Client: An arginine on one of my target's helices meets both ends of my starting design, a 63-residue minibinder. The target is recombination endonuclease VII from Actinomycetes.

Target sequence: MSGRRRCKDCPADARSPRPAPHPGPRCASHHRLEKQRRRTAAHERRVRDTYGLAPGDYDKLLRFQGGRCAICTRGKGISKRLAVDHDHACCPGPTSCGKCVRGLVCGRCNSVLAHARDAIEFFDRATAYLINPPARRLKGTT

Starting design: MDKILRQLNDAEEEYEDDDPEHYKTLVKFAKEVRRMMKNGYSPEAVLKVEYKVVSYLDKIEMQ

This is the structural model for those sequences.
């Protein structure tokens, strides 16, 4: 019978070192902290490798945007990650050189930009439509 | 391709205990990437895999 593993990150003062539950070397509290630390590091690596952002650039953008989606301002990047948006005229694929990053947007706004194919003219036409829709214009031509 | 596989392996570690369905999908993508690296691939196949993997990773991070 081997002894139970104890959390490697708990203090060793022996008053109450918590067990390290399967499958890891840490108690539940320290396991969560280590996973969060690893998640943050993995996110930094991913935005660097995919979008060309330097260390801390994602967080600088997020702070500059007030912690919210750059377009709708409803998306929160504190509890949920925002998508890194870039100019597809510069980098046509799913990755960017880093210099063409435009900002951080929620998934819904990212989809809106993709649907419009980044065309400013689409948004101009949509604005005109909402201001003076055909159904109202038709009623006005009695 | 090495960067995509590393991103997949990082995500596998994150989701292994937290979300079995995301974990299964990530393992499947990692196997596909490893197969392509072993057998060879075209630039078009790389773009398709990059789009699929990047889109999925962005999606699960935004949950």

Consultant: That is target Arg46, which touches Gln7 in binder helix 1 and Leu57, Asp58 and Glu61 in helix 3. All structures here are computed, and every verdict on binding comes from them rather than from measurement.

Client: Does E50A show enhanced predicted affinity over the starting design?

Consultant: No, diminished. Binder Glu50 only grazes target Pro94 and Thr95, yet the alanine variant has no reliable placement. So faint a contact doesn't explain the loss.

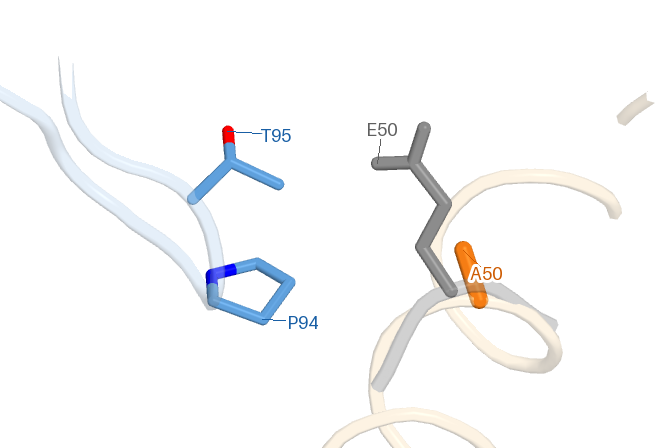
E50A beside target Pro94 and Thr95, with the old side chain gray, the new one orange and target residues blue. Here and below, any dashes link polar atoms that lie close in one sampled model; the text goes by what most predictions agree on, which may be fewer bonds.

Client: Does R6W weaken or strengthen modelled binding?

Consultant: It weakens it. Binder Arg6 brushes target Asp49, and with tryptophan the pose becomes uncertain. A bulky, uncharged ring may be a poor neighbour for that acid.

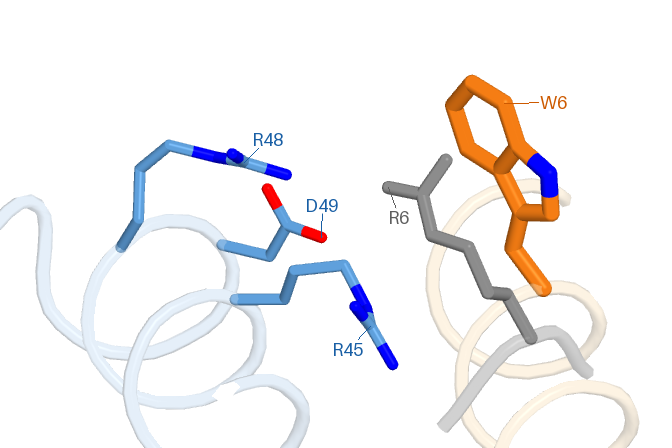
R6W with target Arg45, Arg48 and Asp49.

Client: If we make L57I, do we lose predicted affinity?

Consultant: No, it holds about level. Either side chain rests against target Arg46 from binder helix 3. The starting design remains the current lead.

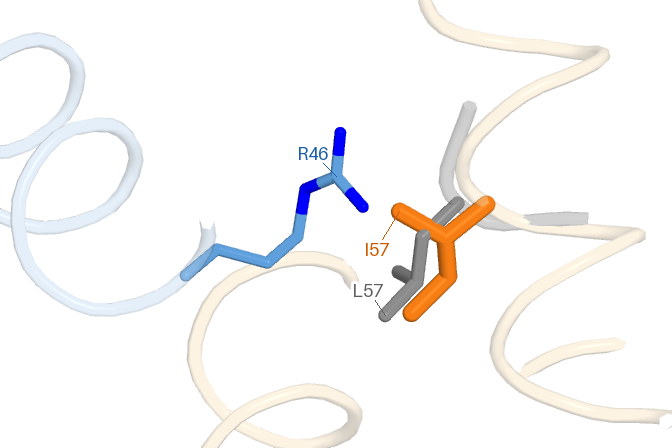
L57I with target Arg46.

Client: Is K3R/L57Y expected to be a poorer binder than the current lead?

Consultant: Yes, poorer. Binder Lys3 lies against target Asp49 and binder Leu57 against target Arg46, but the variant cannot be placed with confidence. Either larger side chain could be responsible.

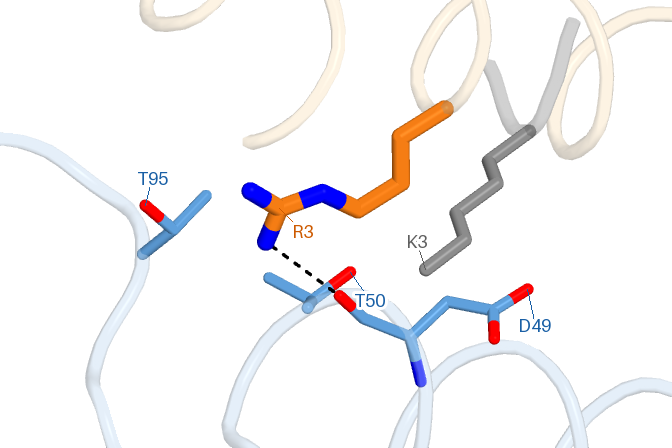
K3R with target Asp49, Thr50 and Thr95.

Client: What is the predicted impact of Q7I?

Consultant: Binding strength increases, making this the current lead. Binder Gln7 touches target Arg46 and hydrogen-bonds to target Thr50. Isoleucine gives up that bond but nestles against both residues and target Asp49. Covering the carbon-rich parts of these polar side chains seems to be worth more.

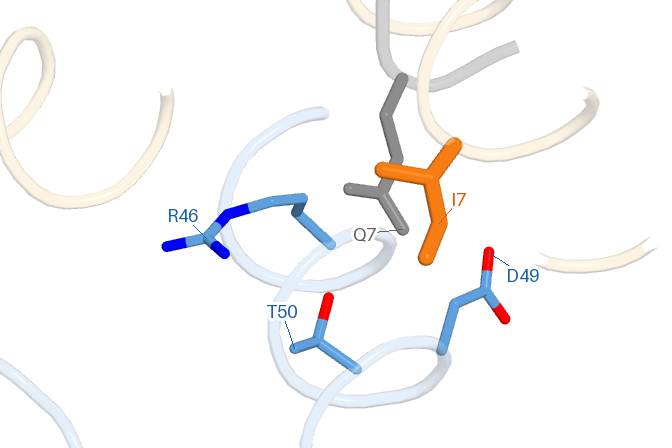
Q7I with target Arg46, Asp49 and Thr50.

Client: Is D10N/E50R a predicted improvement or regression?

Consultant: A large regression. In the current lead, binder Asp10 forms a salt bridge with target Arg45, despite nearby Asp49, and binder Glu50 leans on target Pro94. No dependable pose emerges for the variant. Added positive charge may suit this arginine-rich site badly, but the replacements can't be judged separately.

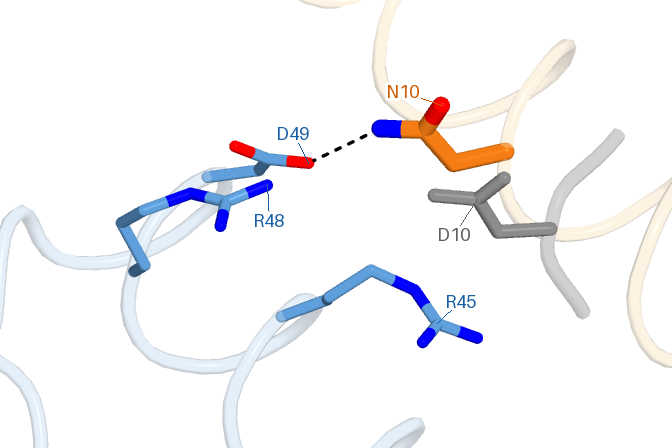
D10N with target Arg45, Arg48 and Asp49.

Client: Does R6E/D18S enhance modelled affinity?

Consultant: No, it diminishes it. Binder Arg6 now pairs with target Asp49, and glutamate puts like charges together there. Serine at binder position 18 reduces a salt bridge with target Arg39 to a glancing touch. Either or both could matter.

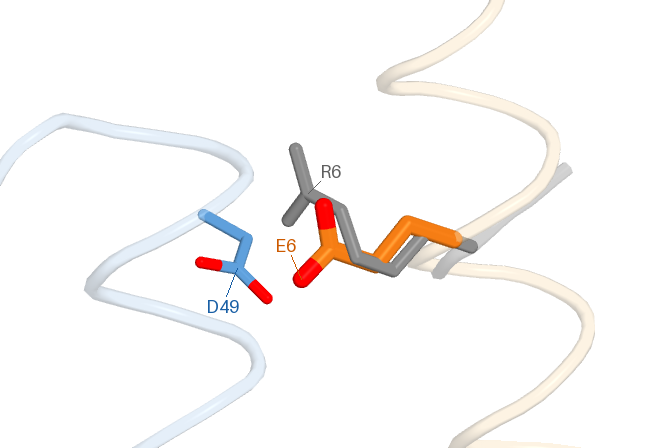
R6E with target Asp49.

Client: Does V54E weaken or strengthen predicted binding?

Consultant: It weakens it sharply. Binder Val54 fits against target Thr50 and Pro94, while the glutamate variant has no trustworthy pose. A longer, charged side chain probably suits this snug, largely nonpolar spot badly.

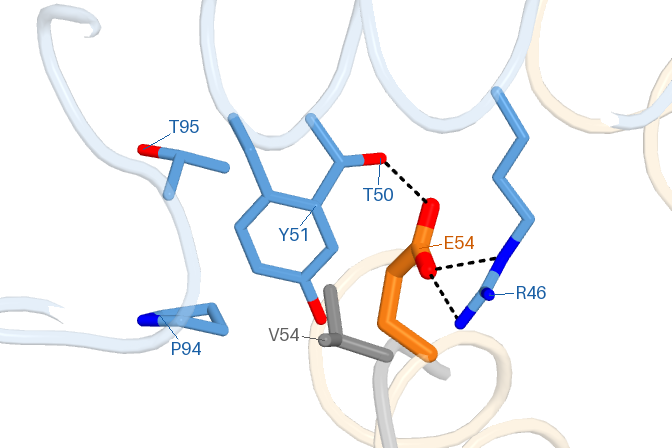
V54E with target Arg46, Thr50, Tyr51, Pro94 and Thr95.

Client: If we make L57I on the current lead, do we lose affinity?

Consultant: No, we are predicted to gain it, and the replacement is carried forward. Binder position 57 touches target Arg46 before and after, so contacts don't explain the gain. Unlike in the earlier round, binder Ile7 also lies against that arginine, so context may matter.

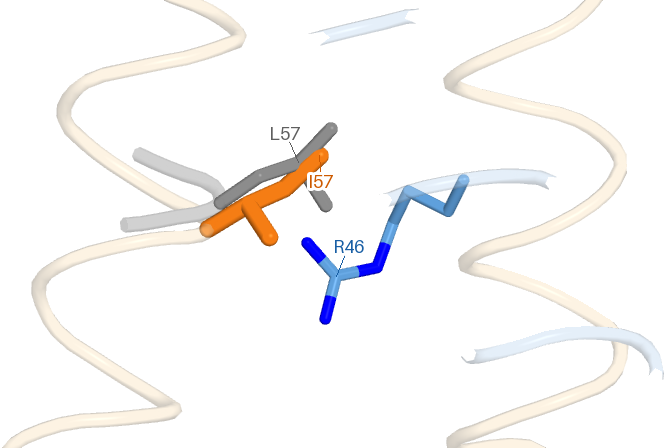
L57I with target Arg46.

Client: Is M62T modelled as a poorer binder?

Consultant: No, a better one, and it becomes the current lead. Threonine keeps the methionine's contacts with target Ala83 and Gly107. Target Arg81 switches its salt bridge from binder Glu61 to Glu14, and its backbone hydrogen-bonds with that of Glu61. The shorter side chain may let this end of helix 3 settle against the target's loop.

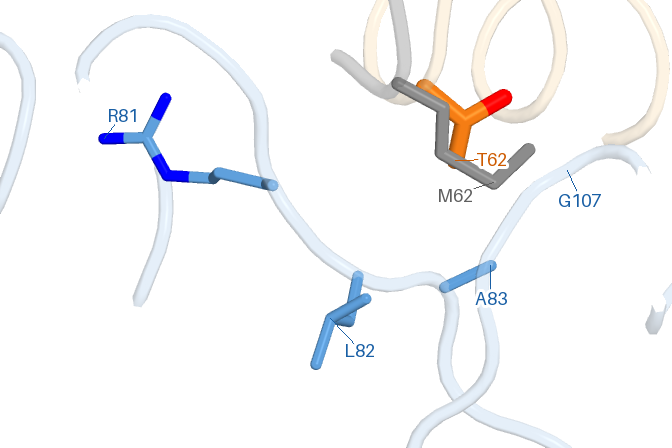
M62T with target Arg81, Leu82, Ala83 and Gly107.

Client: How does V54L affect expected binding strength?

Consultant: It decreases greatly. Leucine still meets target Thr50 and Pro94, but binder Ile7 loses touch with target Asp49 and Thr50, and binder Lys3 loses a hydrogen bond to target Thr95. The extra bulk may lever the start of helix 1 away. Like glutamate, leucine reaches farther than valine.

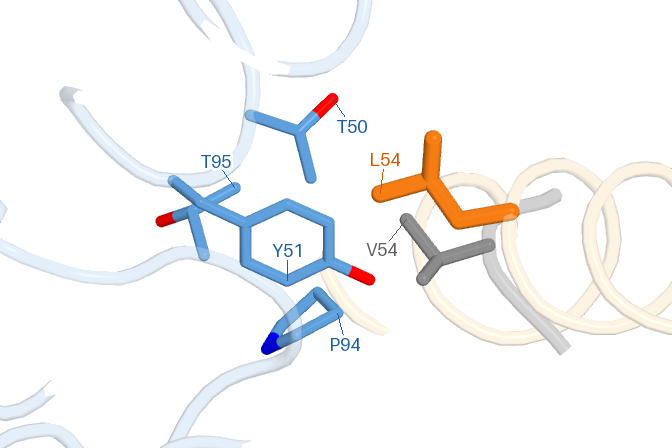
V54L with target Thr50, Tyr51, Pro94 and Thr95.

Client: Is E61Q an improvement or a regression in the predictions?

Consultant: Neither; it performs on par and isn't adopted. Binder Glu61's salt bridge to target Arg46 becomes a hydrogen bond, while the backbone bond to target Arg81 stays. The charge appears dispensable.

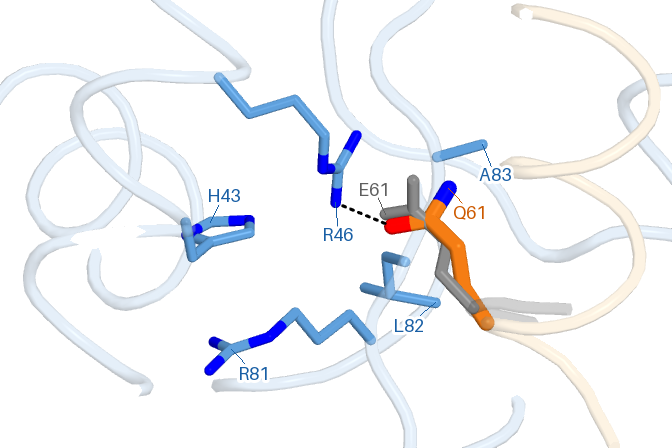
E61Q with target His43, Arg46, Arg81, Leu82 and Ala83.

Client: Does E50D/Q63F show enhanced predicted affinity?

Consultant: No, greatly diminished. Binder Glu50 rests on target Pro94 and binder Gln63 makes a backbone hydrogen bond with target Lys80, but the variant's placement is unreliable. Aspartate may be too short, or the terminal ring disruptive; this round cannot say which.

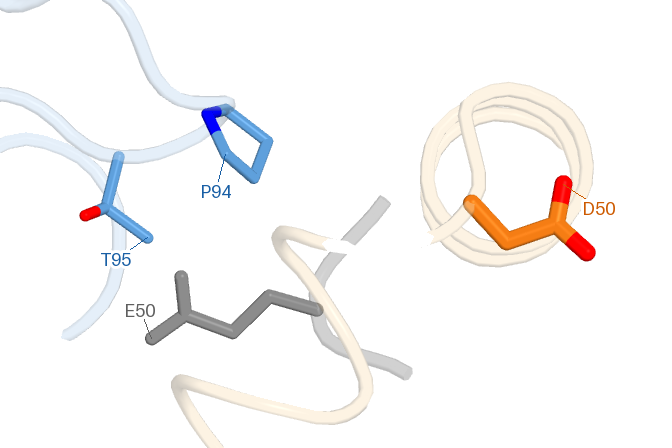
E50D with target Pro94 and Thr95, the variant laid onto the earlier design's pose.

Client: Does D58L weaken or strengthen computed binding?

Consultant: Neither; it's steady, so the current lead stands. Binder Asp58 hydrogen-bonds to target Tyr51, whereas leucine lies against target Ala83. A nonpolar contact may compensate for the lost bond.

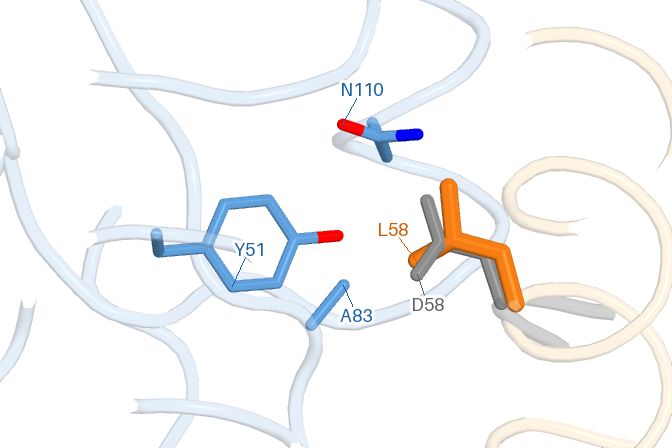
D58L with target Tyr51, Ala83 and Asn110.

Client: If we make Y15N, do we lose affinity?

Consultant: Yes, predicted affinity falls. Binder Tyr15 only skims target Arg46, and asparagine only skims target Lys80. Binder Gln63 also loses its backbone bond to that lysine. The ring may help hold the binder's shape, though direct contacts explain little.

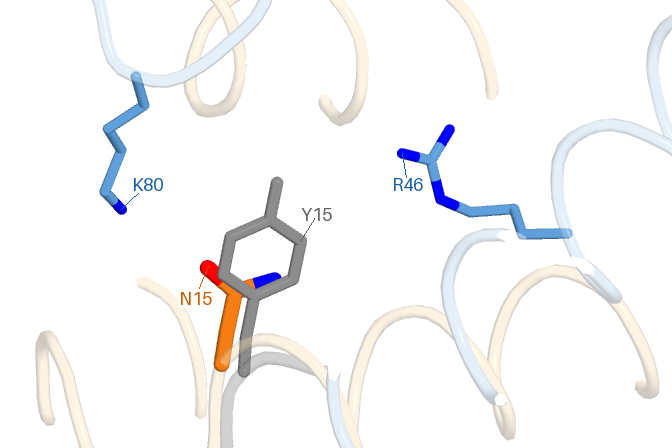
Y15N with target Arg46 and Lys80.

Client: Is E13I/D58N predicted to be a poorer binder?

Consultant: No, a better one, and both replacements enter the current lead. At binder position 13, isoleucine gives up a salt bridge with target Arg45, keeps contact with Ala42 and adds the target's Arg38. Binder Asn58 preserves the hydrogen bond to target Tyr51. Binder Asp10 and Glu14 also come to rest on target Ala42. Closer packing along helix 1 is plausible, but neither replacement can take sole credit.

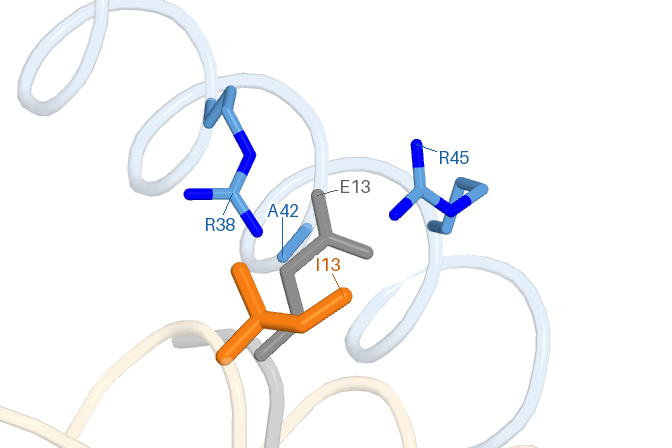
E13I with target Arg38, Ala42 and Arg45.

Client: What does E61D do to modelled binding strength?

Consultant: It is essentially unaffected, so binder Glu61 stays. Aspartate retains the salt bridge with target Arg46 and the backbone bond with target Arg81, and adds a salt bridge to the latter. As with glutamine, the backbone link survives and side-chain details seem secondary.

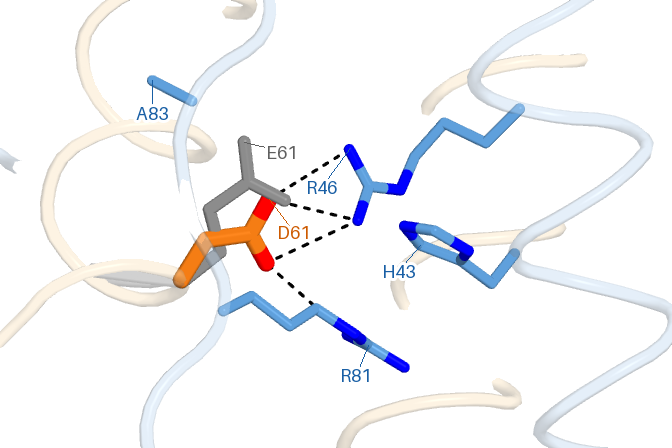
E61D with target His43, Arg46, Arg81 and Ala83.

Client: Is E16Q an expected improvement or regression?

Consultant: Neither; it's on par and isn't kept. Binder Glu16, in a loop, pairs with target Arg38, which glutamine scarcely reaches. Water may compete for this salt bridge, leaving it worth little.

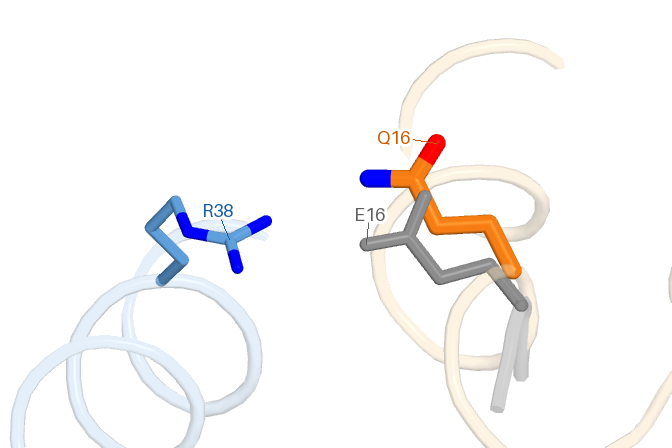
E16Q with target Arg38.

Client: Which design is best overall?

Consultant: The one carrying Q7I/E13I/L57I/D58N/M62T. It is predicted to bind far better than the start, with a confidently modelled interface.

Final design: MDKILRILNDAEIEYEDDDPEHYKTLVKFAKEVRRMMKNGYSPEAVLKVEYKVVSYINKIETQ

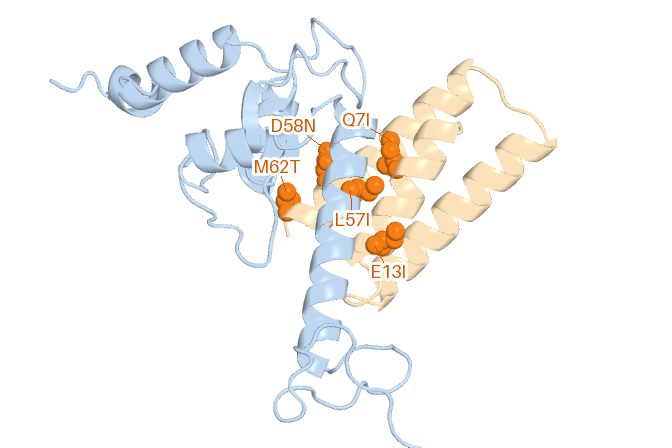
The whole final complex, target pale blue and binder pale orange, with side chains that differ from the start as orange spheres.

Client: So what does this target want from a binder?

Consultant: The predictions favor compact, branched side chains against its charged helix and nearby loops. Binder Ile7 and Ile57 flank target Arg46, binder Val54 fits target Thr50 and Pro94, and binder Thr62 meets target Ala83 and Gly107. Binder Ile13 on target Ala42 fits the pattern, though its gain comes together with Asn58.

Around that core, they favor keeping binder Arg6 opposite target Asp49, binder Asp10 opposite target Arg45, and the binder's Glu50 and Tyr15, though the evidence for Asp10 comes only from a paired replacement. Binder positions 16, 58 and 61 tolerate losing their charge. What they disfavor is a longer side chain at binder position 54, tryptophan at 6, and trimming 15 to asparagine or 50 to alanine.